# Substitutions in an antibody Fv directed at a gammaproteobacterial cytoplasmic protein

Target, a cytoplasmic protein from Gammaproteobacteria: MAWELESLSKCLSSNANWNVSIDGDCLSITDEDGLDAYVAISGDQILVETLLFATDTVTDVAALNEQILRTHQFVPLTTVAITAIEGQSYYMAFGALSARSTEDSVLLEVETLFANVPVLLQAYAEYLN

Starting Fv: VH: QVQLVQSGAEVKKPGSSVKVSCKASGYIFSIFSIHWVRQAPGQGLEWMGIINLLNGRIYYNQRFKGRVTITADESTSTAYMELSSLRSEDTAVYYCARQALTRTELQYWGQGTLVTVSS VL: DIVMTQTPLSLSVTPGQPASISCRSSQSLPQTRWFSHLHWYLQKPGQSPQLLIYKISNRYSGVPDRFSGSGSGTDFTLKISRVEAEDVGVYYCMQGLQTPYTFGQGTKLEIK

Backbone model:
């Protein structure tokens, strides 16, 4: 069974620590620390995304990108990429699941993304200015 | 349980300085921003400045003309605001507040520190 | 500096009646799915300010559903559908778009 936004919203709302709402064609999830994540169904995938920081706050972008490429395999269930928002570039943490993933897998992916953000921020702090 | 606990009330003479502390607990201190906001008696809220502990950047409201110094000690999870060259109009309650992680709202506020400047 | 202007500055309301507070910014506050920098706080008598609404329209944890926020561009509104005695205090809007961050002057809500 493939997920739809309403069923995905119901699943993710089972976590009492998250505020989940439908925002157009995606879900908005916020945790107690004011970290926003967005969840979208895109073809055969469920994508979970959150922003880390703008690229213009990075002292040496090439060095950070090399570090990310060498280390993100050790970050469970979460990958780091660069994306553009309103013409500005940001580092983002994201995960991608099969659209046929179980409820438990979806919950774990989002939970792990939120848990990884502080770890990633601390790990990359030396590159920020 | 996120908490911001501020130092106690102070009475100061004009021309002196005051340093207010804000001890944080219940969260990872080093990745959030701390703001300082003051409120003179019967008046509104006035933003004084911010320290972003993730990147170390500090921004001040220029209305204070270099009289404000914001610092932090990560080993004690404590932020500080020092206001120098005190004047009677600096009599106010001074608040620290923790910003949301990636948004700009102030989620948690300290209890406030009354600073009274009188001769 | 972005100036935030609240109206009215004082509001006296019969319990059970609605209240509406306007906040106008001196320049547009851009908003996207990711970014919205207009927030509302309530300061009850003798207390620290507390977050009420973030990102224009999102109620913070524990805030009753009688509170709602709306607006865009330069014009923002906080509404209370039915005022209760516990809603007494001073309401502030705040912009977090650019330093210095700024608050409105405050709107004092009283029960008459």

The site comprised an acidic stretch from E32 to D36, neighbouring strands bearing Y38 and L51, and a largely nonpolar patch from P118 to L128. Antibody residues are marked VH or VL and numbered sequentially along each chain; unmarked residues belong to the target. All structures and outcomes came from computational prediction, and none was confirmed by experiment.

## VH R to P at position 98

This variant scored far below the starting design. VH R98 in CDR-H3 had formed a salt bridge with D33, and with proline the complex could not be modelled reliably. Charge loss was a plausible cause, perhaps compounded by proline's restricted backbone.

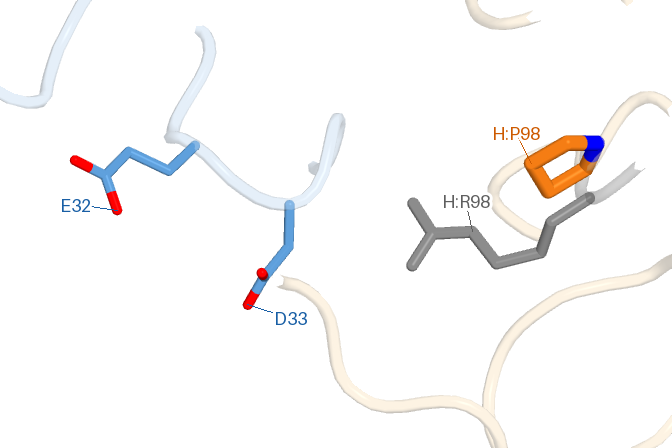
VH R to P at position 98 beside E32 and D33, with the old side chain gray, the new one orange and target residues blue. Only one of the repeated predictions is pictured each time, with dashes for its possible hydrogen bonds; some don't hold up in repeat predictions, and the text doesn't count them.

## VH S to K at position 30 and R to Y at 98; VL Y to F at 54

Predicted affinity decreased sharply from the start, and no dependable binding mode emerged. VH S30 had only grazed Q122, as had framework residue VL Y54 with N19 and T30. Removal of the VH R98 salt bridge was again the likeliest cause, although it was not isolated here.

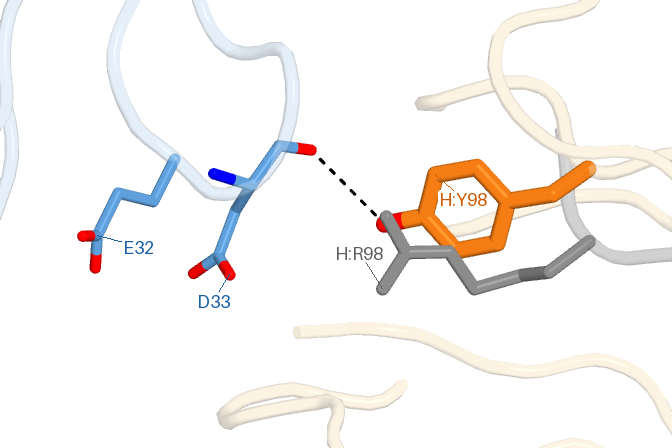
VH R to Y at position 98, with E32 and D33.

## VH S to N at position 30, N to D at 52 and N to S at 55

Computed binding went up, and all three substitutions were carried forward. VH position 30 still brushed Q122, and VH position 52 made no lasting contact in either form. In CDR-H2, VH N55 had rested against L128 and N129, which the shorter serine scarcely reached. These contacts did not explain the gain.

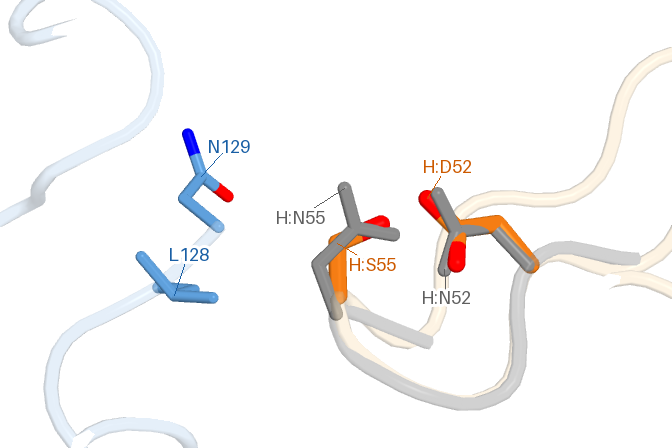
VH N to S at position 55 and N to D at 52, with L128 and N129.

## VH T to N at position 102

The modelled interaction got stronger, making this the best design so far. Threonine had lain against L35. Asparagine kept that contact and added hydrogen bonds to T50 and the backbones of D36 and L51, while the main chains of VH L101 and VH N102 bonded to that of G34. The amide, which both donates and accepts hydrogen bonds, appeared well suited to fastening CDR-H3 to these strands.

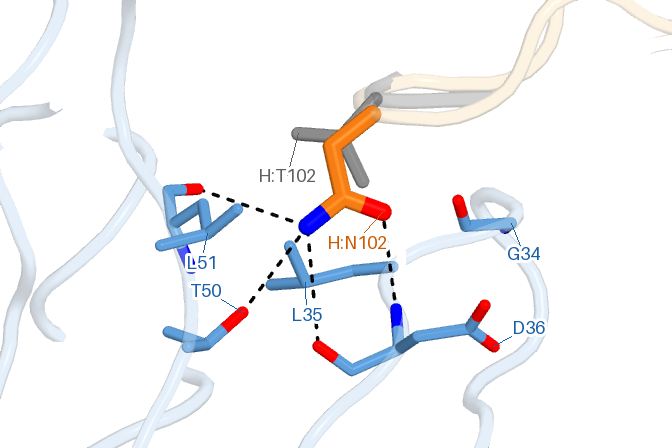
VH T to N at position 102 among G34, L35, D36, T50 and L51.

## VH I to S at position 31

The variant was far inferior to the best design so far by the score. VH I31 in CDR-H1 had covered the helical residues P118, L121 and Q122; with serine, placement of the Fv became uncertain. A small polar side chain probably could not replace that hydrophobic surface.

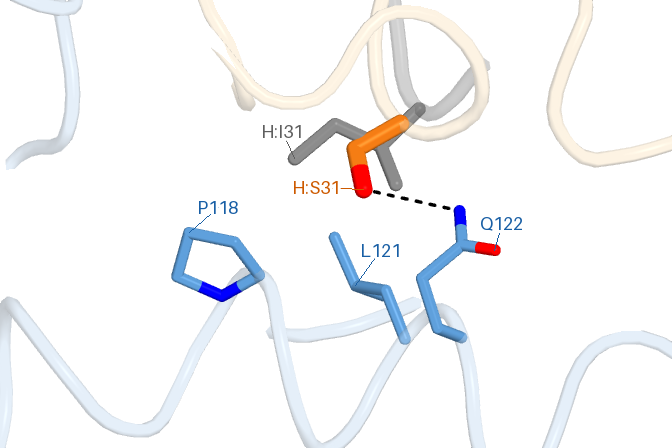
VH I to S at position 31, with P118, L121 and Q122.

## VH L to N at position 101 and N to E at 102

Computed binding went down steeply. VH L101 had contacted D33, L35 and L121 and made main-chain bonds with D33 and G34, whereas asparagine retained only L35. VH E102 touched F53 in place of the earlier hydrogen-bond network, and the VH R98 salt bridge disappeared. Lost hydrophobicity and added negative charge near an acidic surface may both have contributed.

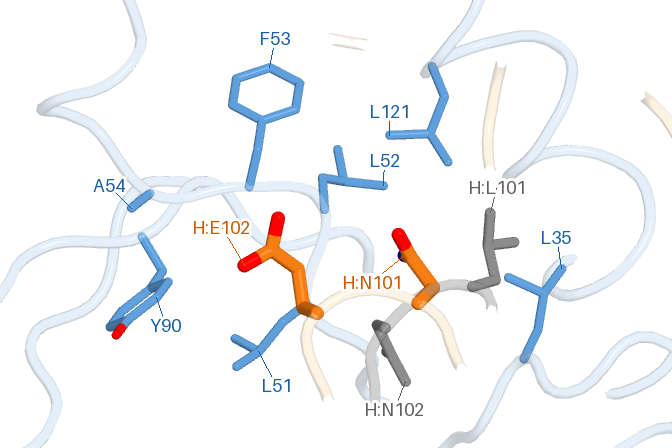
VH L to N at position 101 and N to E at 102, with target residues including L35, L51, F53 and L121.

## VH R to K at position 57

Predicted affinity was essentially unchanged, and arginine was retained. Lysine still lay against the terminal N129 but lacked arginine's hydrogen bond to its backbone, suggesting that this peripheral CDR-H2 bond mattered little.

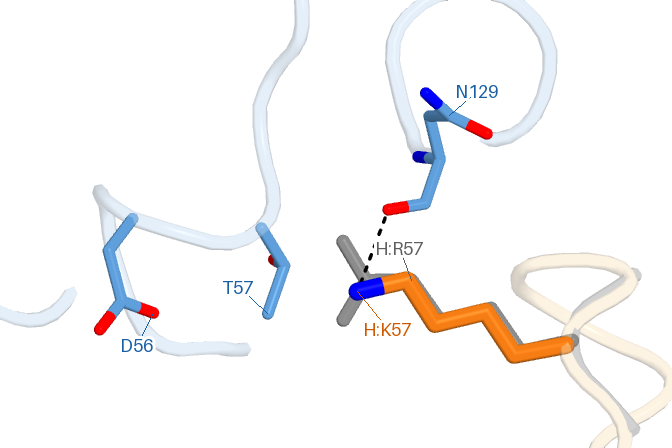
VH R to K at position 57 near D56, T57 and N129.

## VH R to L at position 57 and Y to Q at 108; VL R to L at 33

This combination scored below the best design so far. VH L57 lacked the bond to N129, VH Q108 lost a faint contact with E32, and VL L33 gave up salt bridges with D23 and D25 while keeping its backbone bond to Y38. Elsewhere, bonds from VH L101 to G34 and VH N102 to D36 vanished. The cost may therefore have been indirect, and it could not be assigned to one substitution.

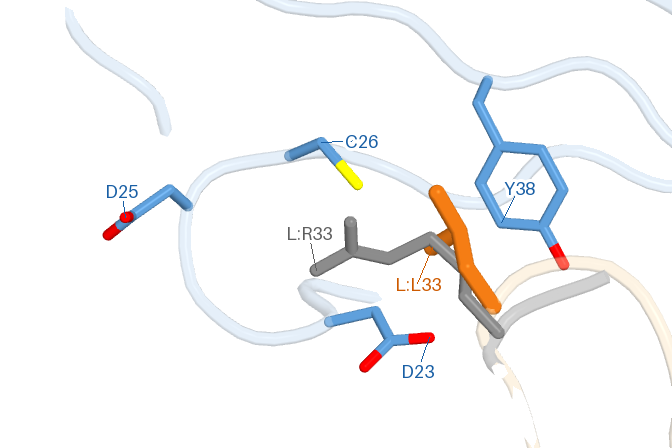
VL R to L at position 33, with D23, D25, C26 and Y38.

## VH F to L at position 32

The modelled interaction got weaker. VH F32 in CDR-H1 had pressed against D33, whereas leucine only skimmed D33 and G34. VH R98 also exchanged its D33 salt bridge for a bond to the E32 backbone, so the aromatic ring may have helped hold the charged pair together.

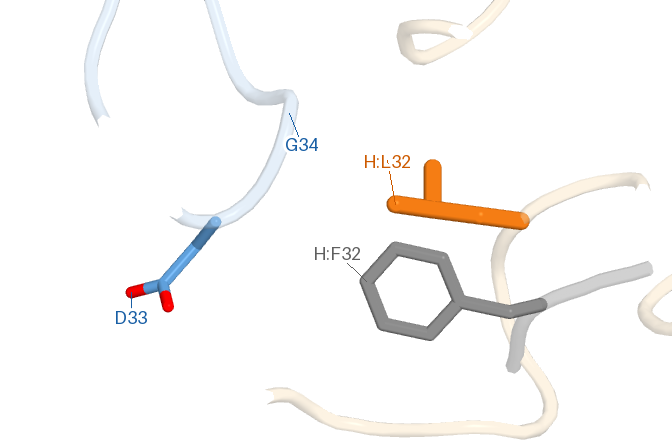
VH F to L at position 32 beside D33 and G34.

## VH N to R at position 30 and L to Y at 54; VL T to D at 32

A large decrease in predicted affinity followed, with no trustworthy arrangement of the complex. VH L54 had fitted against L121, A125 and L128, where tyrosine may have been too bulky. VL T32 had touched E86, which could repel aspartate, while VH N30 had hardly reached Q122. The individual effects remained unresolved.

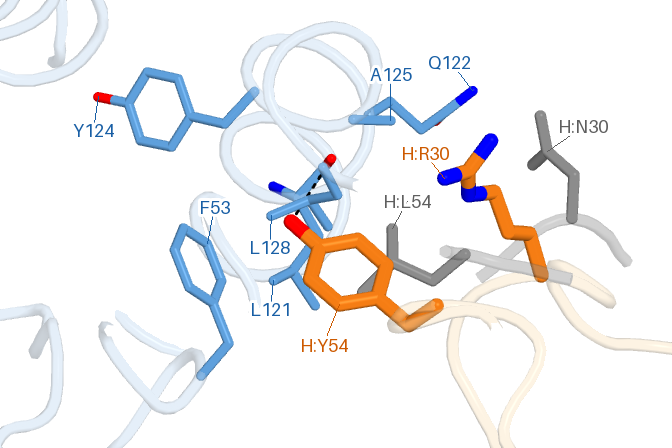
VH L to Y at position 54 and N to R at 30, with target residues including L121, Q122, A125 and L128.

## VH R to G at position 103 and E to R at 105

This pair was superior by the score and was carried forward. Glycine surrendered the contacts of VH R103 with T30, G34 and D36. VH R105, replacing a glutamate with no stable target contact, took over the D36 salt bridge and bonded to the G34 backbone. VL Y54 gained a bond to N19, while VL R33 lost its bonds to D23. Removing a negative charge near the acidic stretch, relocating the arginine or freeing the CDR-H3 backbone could each have helped.

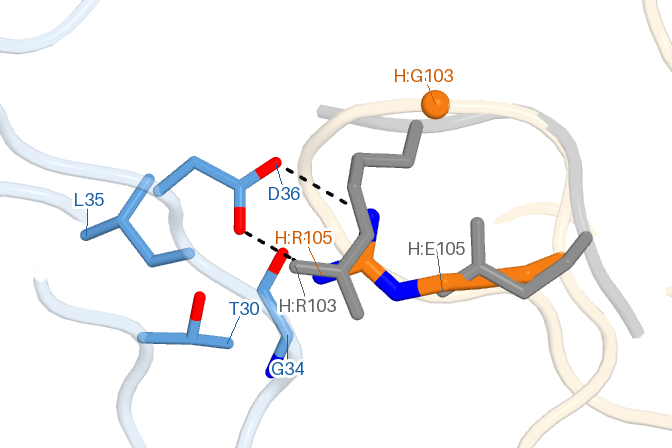
VH R to G at position 103 and E to R at 105, with T30, G34, L35 and D36.

## VH A to Q at position 100

Computed binding went down markedly from the new best design so far. Alanine had sat against G34. Glutamine added hydrogen bonds to D36 and the G34 backbone, but D33 lost its contact with VH F32 and its main-chain bond with VH L101. The larger side chain seemingly disturbed a close fit.

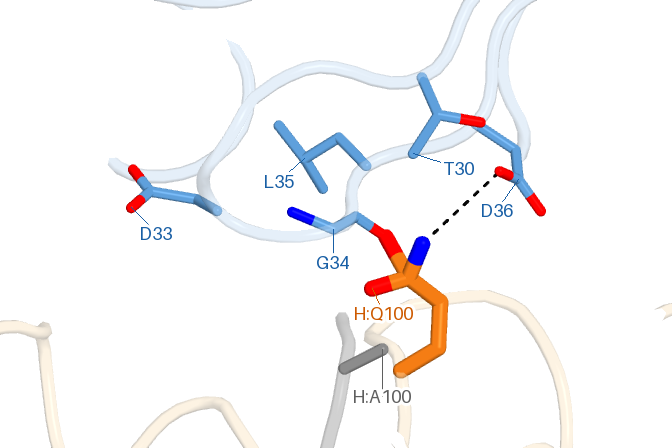
VH A to Q at position 100, with T30 and D33 through D36.

## VH F to G at position 32 and L to G at 101

The modelled interaction became much weaker. VH G32 no longer engaged D33, and VH G101 lost the main-chain bonds to D33 and G34, keeping only a glancing contact with L35. Removing both large side chains probably left gaps and loosened the loops.

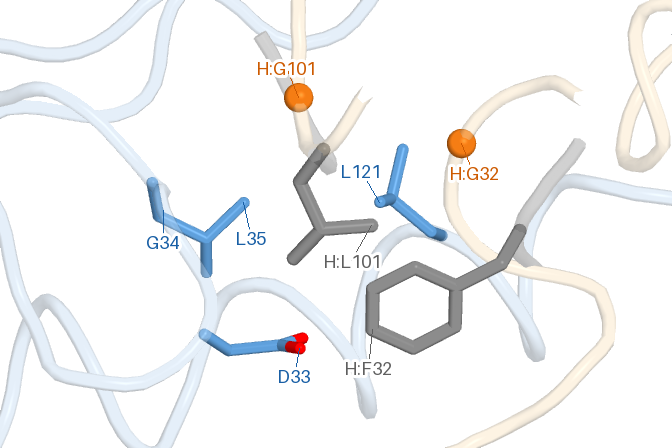
VH L to G at position 101 and F to G at 32, with D33, G34, L35 and L121.

## VL R to G at position 33

The variant scored about level with the best design so far and was not adopted. Glycine lost the D25 salt bridge and the packing against C26 and Y38 but preserved the backbone bond to Y38. In this background, the CDR-L1 arginine side chain appeared dispensable.

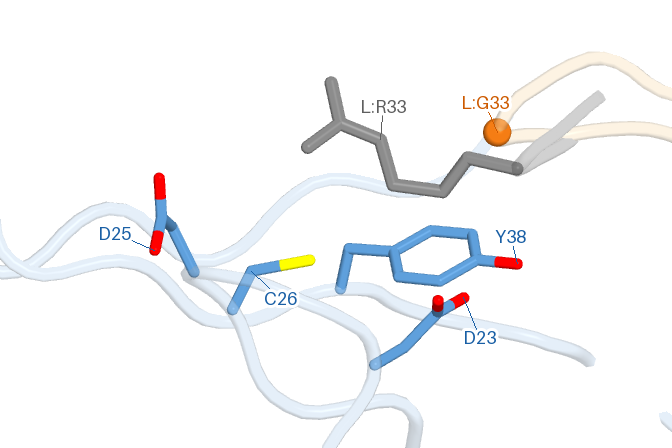
VL R to G at position 33, with D23, D25, C26 and Y38.

## Final design and target preferences

Best design overall: VH: QVQLVQSGAEVKKPGSSVKVSCKASGYIFNIFSIHWVRQAPGQGLEWMGIIDLLSGRIYYNQRFKGRVTITADESTSTAYMELSSLRSEDTAVYYCARQALNGTRLQYWGQGTLVTVSS VL: DIVMTQTPLSLSVTPGQPASISCRSSQSLPQTRWFSHLHWYLQKPGQSPQLLIYKISNRYSGVPDRFSGSGSGTDFTLKISRVEAEDVGVYYCMQGLQTPYTFGQGTKLEIK

It scored far above the start. VL was unchanged, and VH carried S to N at position 30, N to D at 52, N to S at 55, T to N at 102, R to G at 103 and E to R at 105.

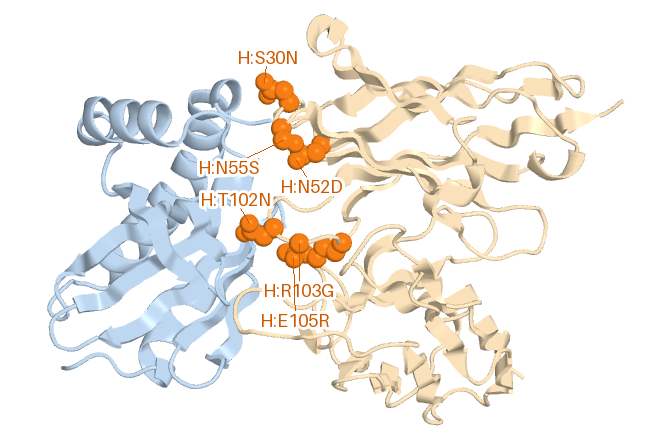
The final complex, with the target pale blue, the Fv pale orange and side chains differing from the start as orange spheres.

The predictions favored a CDR-H3 fitted closely along D33 to D36: arginine at VH 98 facing D33, a small residue at VH 100, leucine at VH 101 and a hydrogen-bonding asparagine at VH 102. For D36 they preferred arginine at VH 105 together with glycine at VH 103. They also favored an aromatic ring at VH 32 and aliphatic side chains against the helix at VH 31 and, less certainly, VH 54. VL W34 and VL F35 covered L51 and I85 but were never varied, while VH 57 tolerated lysine and VL 33 glycine.

The predictions argued against removing VH R98, shrinking the central hydrophobic side chains, enlarging VH A100 even for extra hydrogen bonds and, tentatively, placing acidic residues in CDR-H3.